# Editing an antibody Fv against peptidyl-tRNA hydrolase

The target was peptidyl-tRNA hydrolase: MKQVICMRHDLKMRRGKQIAQGAHASMAFLSDRLREKGAISLDDFSEVERTWLSAAFAKVCCRIDSEDELMEIHDKAVAAGLEVHLITDSGRTEFHGQPTRTCLAIGPDLAEKIDEITGHLQLL

The starting Fv was: VH: QVQLVQSGAEVKKPGASVKVSCKASGYIFTDFLMNWVRQAPGQGLEWMGEIHPDSGSTYYDEKFQGRVTMTRDTSISTAYMELSRLRSDDTAVYYCARAIPTTRGSMNYWGQGTTVTVSS VL: DIQMTQSPSFLSASVGDRVTITCRASQSVSDFLAWYQQKPEKAPKRLIYKASTLSSGVPSRFSGSGSGTEFTLTISSLQPEDFATYYCQQGYSFSVTFGQGTKLEIK

A model of the two together, with the target as the first chain:
């Protein structure tokens, strides 16, 4: 089991910003469900998600070099039936006030399923 | 419990401005996007724009650029939408709607609506 | 702007029927698609988000499918309370757009 974070390296975000964006992406499947339901339990998760949450919690971070590449990965993950969460920064402190797609997370799911989508990407 | 309570109905003349308020409760106001959507009588839904209450950053639909201003007061958890140079075809019900930032444009809670009537 | 076209615009059906409403986007919106139900003089209520995820508290007879440019809302067994207007909505572009609506009436 793993979760893969795809981070836009071309945006030249400072290290702290990249970490915050990646953390947001990683948590989104949890936080979205909690915000939707008001409460959450292990019964709200699939078997693969429960296994990942109760195990080593493995994450891999990959490099993306454009918005087009990010969206291509997003669309492939959606078509494969994978959990995917795209992060848009509001542009409040960067990007000249413009909303900007910064990263996404895929999974948690079986590593071989995710590798079909992201296995060619350079590690960040 | 999440609640969005809007200001009362308004009657305006062409050329005037209207400012509609939306008071949020039951959640952390600055953690969610606030959208404004209108609906003319017998018509569909029309998105006007969004504001991020934490930063005050806005994004407006091109149709409303130059006429709409979205603001907020985080101390009272209230969002505002002001529409200027009103025309008769601005007659509509105006809704505020909360969205989770990661599901952008997916509005899970709505205000009750504010009827704005523009007549000469 | 991404244009969203629903079909049909108007639908008459009986309690117990299976109902399908489609939504077509002028360009790909991936899975950034939501469905809303609106009853007269009420605010819209979100039924589905991310194309197929059921909102909390929405009955399981509602389902959504599709990605890219074509999406479907299905009501598996129509109930009296389901007579309303239904809207699709894309959130792929930063400028959100809605379909024109599908009015579902009792036969």
């Amino acid at each position: 089991m793993k979760q893969v974070i795809c981070m836009r390296h071309d945006l030249k975000m400072r290290r702290g910003k990249q970490i915050a964006q990646g953390a947001h992406a990683s948590m989104a499947f949890l936080s979205d469900r909690l915000r939707e339901k008001g409460a959450i339990s292990l019964d709200d998760f699939s078997e693969v998600e429960r296994t990942w949450l109760s195990a080593a919690f493995a994450k891999v971070c990959c490099r993306i070099d454009s918005e087009d590449e990010l969206m291509e990965i997003h669309d492939k993950a959606v078509a494969a039936g994978l959990e995917v969460h795209l992060i848009t920064d509001s542009g409040r402190t960067e990007f000249h006030g413009q909303p900007t797609r910064t990263c996404l997370a895929i999974g948690p799911d079986l590593a071989e399923k995710i590798d079909e989508i992201t296995g060619h990407l350079q590690l960040l | 419990q999440v609640q969005l309570v809007q200001s009362g109905a308004e009657v305006k003349k062409p050329g005037a401005s209207v400012k509609v308020s939306c008071k949020a409760s039951g959640y952390i106001f600055t953690d969610f996007l606030m959208n404004w959507v209108r609906q003319a009588p017998g018509q569909g839904l029309e998105w006007m724009g969004e504001i991020h209450p934490d930063s005050g950053s806005t994004y407006y639909d091109e149709k409303f650029q130059g006429r709409v201003t979205m603001t907020r007061d985080t101390s009272i958890s209230t969002a505002y939408m002001e529409l200027s140079r009103l025309r008769s075809d601005d007659t509509a019900v105006y809704y505020c709607a909360r969205a989770i930032p990661t599901t952008r444009g997916s509005m899970n809670y709505w205000g009750q609506g504010t009827t704005v009537t523009v007549s000469s | 702007d991404i244009q969203m076209t629903q079909s049909p615009s108007f639908l008459s059906a009986s309690v117990g029927d299976r109902v399908t409403i489609t939504c077509r986007a002028s360009q790909s919106v991936s899975d950034f698609l939501a469905w809303y139900q609106q009853k007269p003089e009420k605010a819209p209520k979100r039924l589905i988000y991310k194309a197929s995820t059921l909102s909390s508290g929405v009955p399981s007879r509602f389902s959504g499918s599709g990605s890219g440019t074509e999406f479907t809302l299905t009501i598996s067994s129509l109930q009296p309370e389901d007579f309303a207007t239904y809207y699709c909505q894309q959130g792929y572009s930063f400028s959100v757009t809605f379909g024109q609506g599908t009015k579902l009436e009792i036969k």

Every structure and outcome here was computed, and none was checked by experiment.

## Trial 1: H:I100F + H:T102S + L:S30A + L:Y92F

These edits spanned the heavy (H:) and light (L:) chains, each numbered sequentially; unprefixed residues belong to the target. H:Ile100 had rested against Arg35, H:Thr102 had hydrogen-bonded to Asp32, and L:Ser30 to His74 and Asp75. L:Tyr92 had touched Met71 and made a backbone hydrogen bond to Arg101.

The variant was far inferior to the start by the score and was dropped. It could not be placed reliably on the target, so neither a contact nor a single edit could be blamed.

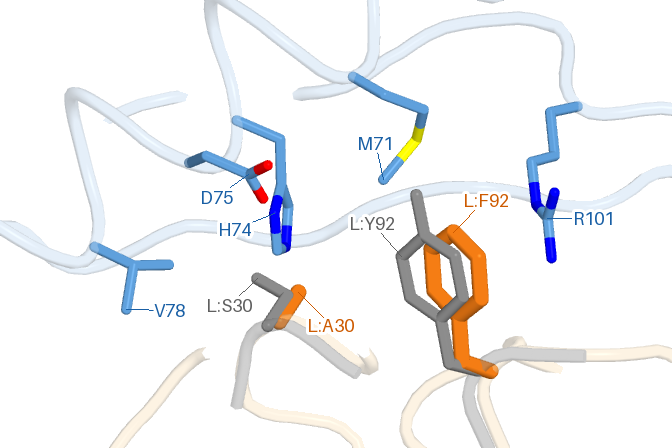
L:Y92F and L:S30A are shown with Met71, His74, Asp75, Val78 and Arg101, with old side chains gray, new ones orange and target residues blue. Each close-up shows one of several predicted models, with close polar atoms joined by dashes; only those that persist from model to model count as bonds in the text.

## Trial 2: H:D54H

Histidine replaced H:Asp54 in CDR-H2, which had only grazed Arg92 in a target loop. The result was about level by the score, so the starting design stayed. The histidine made no lasting contact, suggesting that the acid had contributed little despite the nearby positive charge.

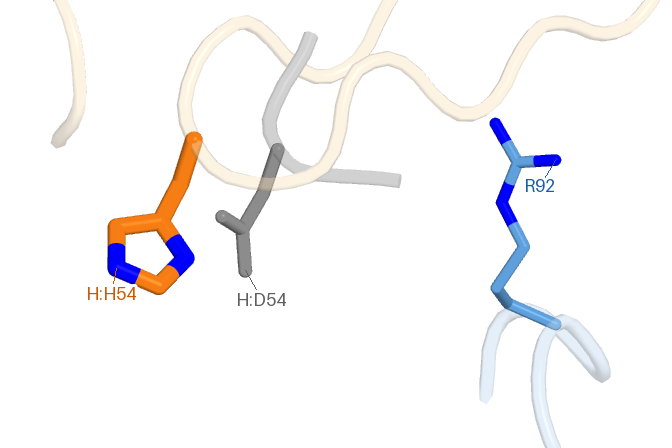
H:D54H is shown with target Arg92.

## Trial 3: L:S55H

L:Ser55 in CDR-L2, which had no consistent target contact, became histidine. This was superior by the score and became the best design so far. L:His55 just reached the helical residue Glu36. A longer hydrogen-bond donor might suit that acid, although so faint a contact did not fully explain the gain.

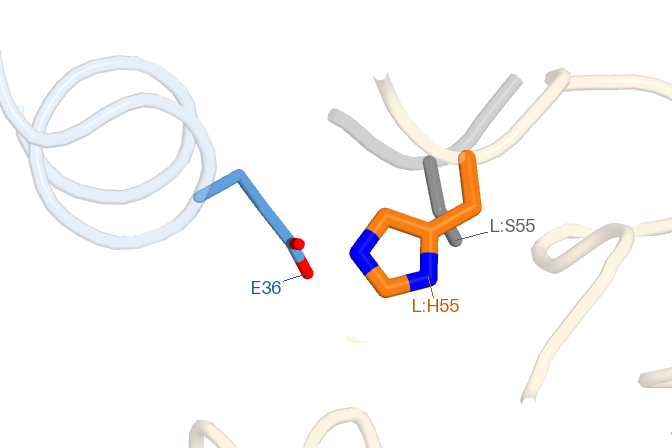
L:S55H is shown with target Glu36.

## Trial 4: H:I100W

Tryptophan replaced H:Ile100 in CDR-H3, which lay against Arg35 and Glu36 in the best design so far. By the score it was far inferior, and isoleucine stayed.

H:Trp100 kept only the Arg35 contact, and H:Phe32 lost its own packing there. A salt bridge from H:Asp54 to Arg92 and a hydrogen bond from L:Lys50 to the Val84 backbone appeared without rescuing the design. The large indole may have shifted how the Fv sat against the helix.

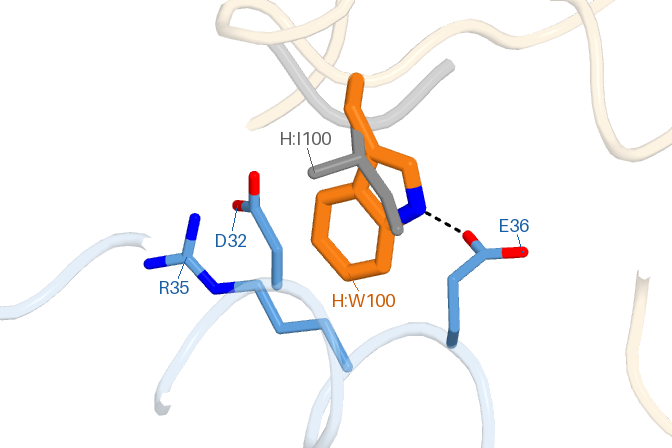
H:I100W is shown with target Asp32, Arg35 and Glu36.

## Trial 5: L:D31Y

L:Asp31 in CDR-L1, which had leaned on Val78, became tyrosine. The edit proved inferior by the score and was discarded.

L:Tyr31 touched His74 and Val78 and hydrogen-bonded to the Val84 backbone, but neighboring L:Phe32 came away from Leu86. The added contacts may have been worth less than the hydrophobic packing they cost.

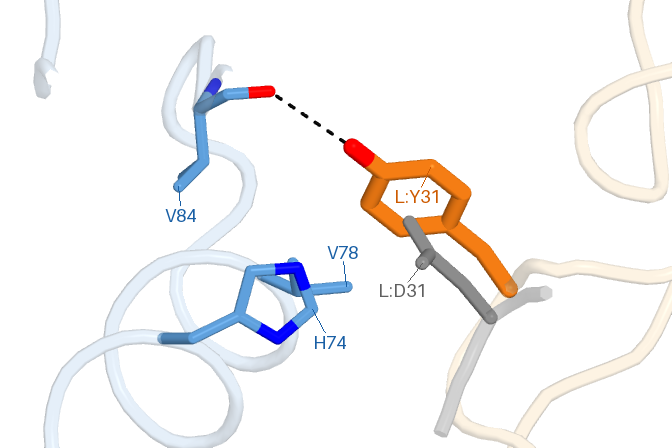
L:D31Y is shown with target His74, Val78 and Val84.

## Trial 6: L:Y92F

This edit removed the hydroxyl from L:Tyr92 in CDR-L3, which had packed against Met71 and made a backbone hydrogen bond to Arg101. The variant was superior by the score, and the edit was carried forward with L:S55H.

L:Phe92 preserved both interactions and added packing against Arg101. The plain ring probably settled more comfortably against the methionine and arginine side chains. This same edit had been part of trial 1, so a losing combination could conceal a useful change.

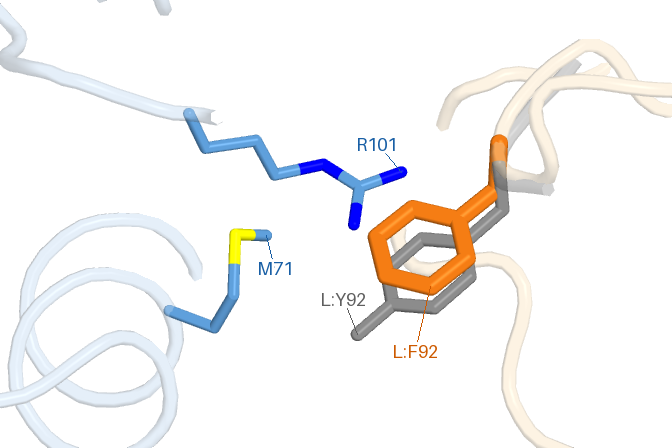
L:Y92F is shown with target Met71 and Arg101.

## Trial 7: H:I100W

Tryptophan was tried with L:Phe92 now in place, while H:Ile100 still contacted Arg35 and Glu36. Again the result was far inferior by the score and was not kept.

As before, the Glu36 contact vanished and L:Lys50 bonded to the Val84 backbone. H:Phe32 kept its packing this time, which pointed toward the fit of the indole itself as the shared problem.

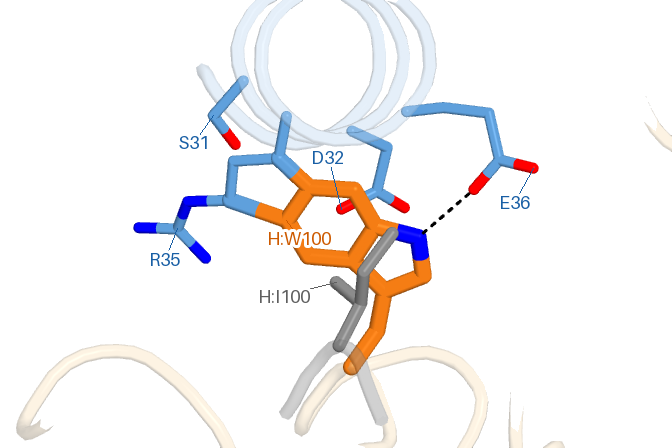
H:I100W is shown with target Ser31, Asp32, Arg35 and Glu36.

## Trial 8: H:F32D + L:Y49N + L:F92Y + L:F94V

Four aromatic residues changed together. H:Phe32 in CDR-H1 had touched Arg35, framework L:Tyr49 had touched Glu36, and L:Phe92 had engaged Met71 and Arg101. L:Phe94 in CDR-L3 had covered Thr88, Pro99 and Arg101. The combination was far inferior by the score and was set aside.

H:Asp32 formed a salt bridge with Arg35, and CDR-H3 gained packing against target Asp32. However, L:Asn49 scarcely reached Glu36, L:Tyr92 lost the Arg101 packing, and L:Val94 had no stable partner. H:Tyr59 also left Pro99. Lost aromatic coverage plausibly outweighed the new charge pair, though no edit was isolated here.

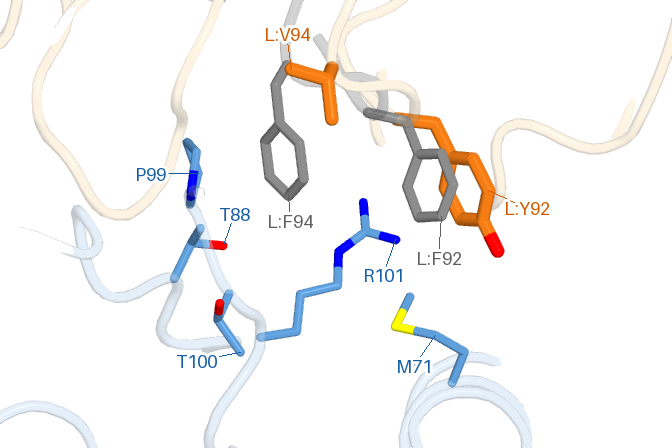
L:F92Y and L:F94V are shown with target Met71, Thr88, Pro99, Thr100 and Arg101.

## Trial 9: L:S30T

Threonine added a methyl group to L:Ser30, the CDR-L1 residue hydrogen-bonded to His74 and Asp75. By the score, this was far inferior, so serine remained.

L:Thr30 pressed against His74 but made neither hydrogen bond, and L:Phe32 lost its His74 contact. Branching so near the backbone may have turned the hydroxyl away from its partners.

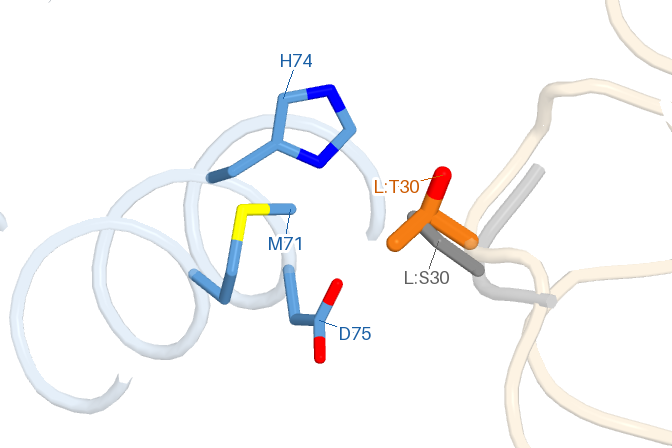
L:S30T is shown with target Met71, His74 and Asp75.

## Trial 10: H:P101W + H:T102H + L:K50V + L:F94Y

Before these edits, H:Pro101 had brushed Arg35, H:Thr102 had bonded to Asp32, L:Lys50 had skimmed His74 and Val84, and L:Phe94 had sat on Thr88, Pro99 and Arg101. The variant came out far inferior by the score and was dropped.

No trustworthy complex was predicted. Larger CDR-H3 side chains and loss of the rigid proline might have distorted the loop, but there were no contacts to test that idea.

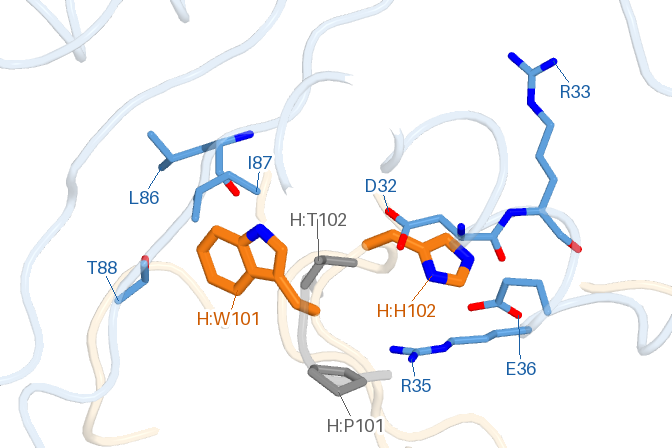
H:T102H and H:P101W are overlaid on the earlier design's pose, with target Asp32, Arg33, Arg35, Glu36, Leu86, Ile87 and Thr88.

## Trial 11: H:F32D + H:I100G + L:S30K + L:F94V

H:Phe32 and H:Ile100 had shared Arg35, with the latter also touching Glu36. L:Ser30 had bonded to His74 and Asp75, while L:Phe94 had covered the Pro99 patch. This set was far inferior by the score, leaving the best design so far unchanged.

The docking was too uncertain to interpret. Trimming several packing side chains at once was a plausible cause, but the lysine's effect could not be separated.

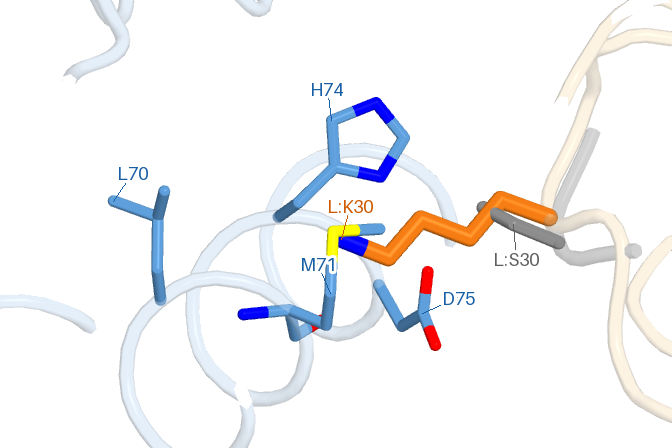
L:S30K is overlaid on the earlier design's pose, with target Leu70, Met71, His74 and Asp75.

## Trial 12: H:T30D + H:I100N + L:S30H + L:D31T

H:Thr30 in CDR-H1 had no regular target partner. H:Ile100 had contacted Arg35 and Glu36, L:Ser30 had bonded to His74 and Asp75, and L:Asp31 had touched Val78. Together the edits were superior by the score, and all four were carried forward.

L:His30 retained a hydrogen bond to Asp75 and packed against both it and Met71. H:Asn100 stayed on Arg35, L:Thr31 lightly brushed His74 and Val78, and H:Asp30 remained uninvolved. Histidine's mix of ring surface and hydrogen bonding could suit this partly greasy, partly acidic helix, but the credit belonged to the group.

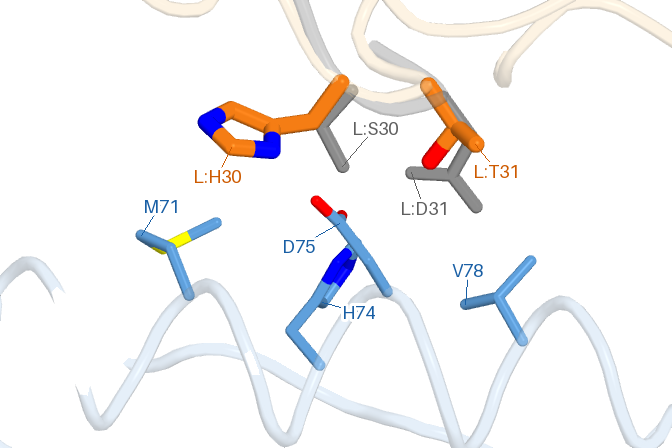
L:S30H and L:D31T are shown with target Met71, His74, Asp75 and Val78.

## Trial 13: H:F32Y + H:N100R + L:Y49H + L:F92W

H:Phe32 and H:Asn100 had both rested on Arg35, L:Tyr49 on Glu36, and L:Phe92 on Met71 and Arg101. Their joint replacement was far inferior by the score and was rejected.

H:Arg100 put a positive charge beside Arg35, H:Tyr32 lost steady contact, and L:His49 only grazed Glu36. L:Trp92 preserved its predecessor's interactions. H:Asp54 gained a salt bridge to Arg92, and L:Ser56 a backbone hydrogen bond to Glu36, but repulsion and lost packing probably outweighed them.

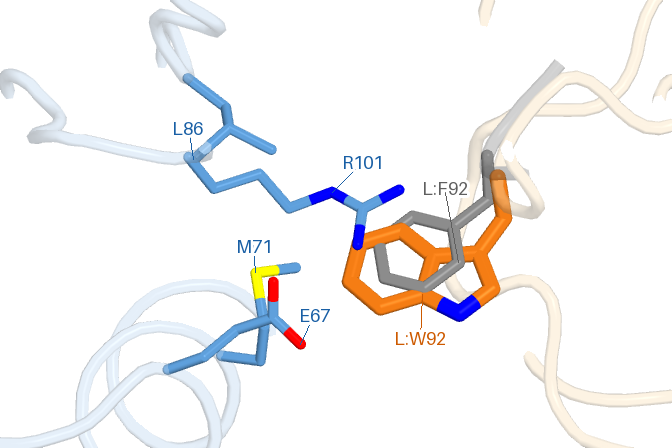
L:F92W is shown with target Glu67, Met71, Leu86 and Arg101.

## Trial 14: H:N100W

Tryptophan replaced H:Asn100, which had lain against Arg35. It was inferior by the score, and asparagine stayed.

H:Trp100 contacted Arg35 while H:Phe32 lost it, and L:His55 gained a hydrogen bond to Glu36. Since asparagine had not packed against Glu36 either, excess bulk seemed a better explanation for all three tryptophan results than loss of that contact.

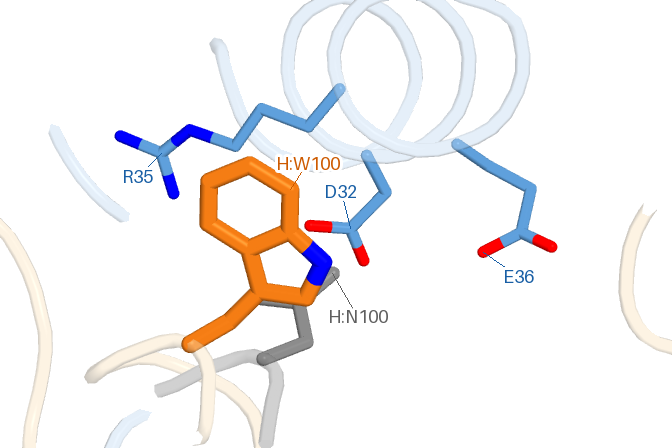
H:N100W is shown with target Asp32, Arg35 and Glu36.

## Trial 15: H:D54E

H:Asp54, by now without a persistent target contact, was lengthened to glutamate. The two designs were roughly equal by the score, so aspartate was retained. The longer acid found no partner either, consistent with a peripheral position.

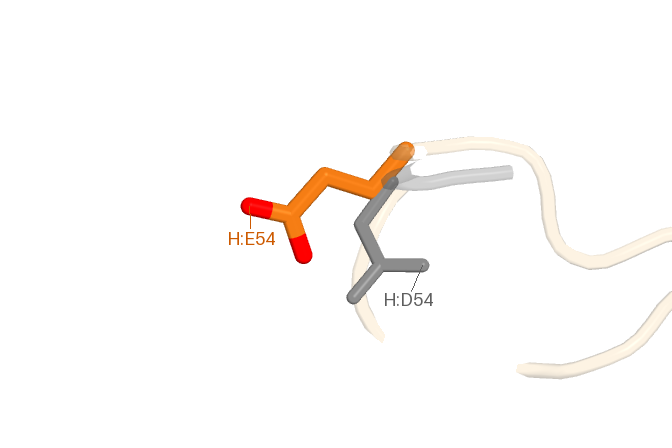
H:D54E is shown with no target residue near enough to draw.

## The resulting design and what the target favored

The overall best came from trial 12 and carried H:T30D + H:I100N + L:S30H + L:D31T + L:S55H + L:Y92F. It was far superior to the start by the score, with moderate confidence in its predicted interface.

Its sequence was: VH: QVQLVQSGAEVKKPGASVKVSCKASGYIFDDFLMNWVRQAPGQGLEWMGEIHPDSGSTYYDEKFQGRVTMTRDTSISTAYMELSRLRSDDTAVYYCARANPTTRGSMNYWGQGTTVTVSS VL: DIQMTQSPSFLSASVGDRVTITCRASQSVHTFLAWYQQKPEKAPKRLIYKASTLHSGVPSRFSGSGSGTEFTLTISSLQPEDFATYYCQQGFSFSVTFGQGTKLEIK

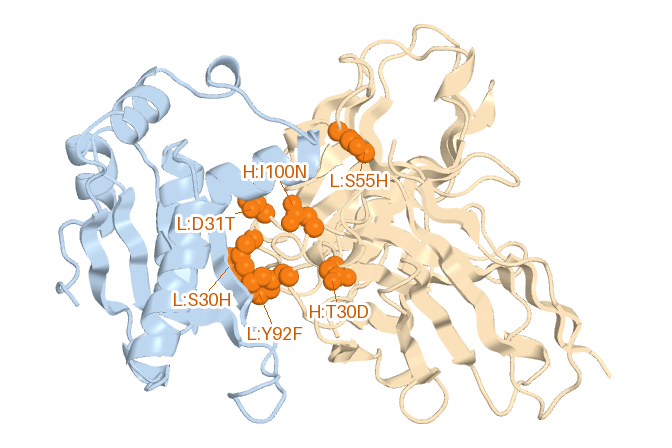
The whole final complex is shown with the target pale blue, the binder pale orange and side chains that differ from the start as orange spheres.

The predictions favored aromatic packing by the light chain: L:Phe92 on Met71 and Arg101, L:Phe94 on Thr88, Pro99 and Arg101, and L:Phe32 on His74 and Leu86. H:Tyr59 on Pro99 and H:Ser55 on Arg92 extended that surface. Position L:30 appeared to need a hydrogen bond to Asp75, which serine or histidine supplied.

Around Arg35, they favored H:Phe32, H:Pro101 and a medium-sized, uncharged residue at H:100, with H:Thr102 bonding to target Asp32. Glu36 was met by L:Tyr49 and a salt bridge from L:Arg46, with histidine preferred to serine nearby at L:55.

The clearest things to avoid were tryptophan at H:100, threonine at L:30 and tyrosine at L:31. Evidence against arginine beside Arg35, or against shrinking the contacting aromatics, came only from combinations. Overall, the predictions favored preserving the existing packing over trading it for extra salt bridges or hydrogen bonds.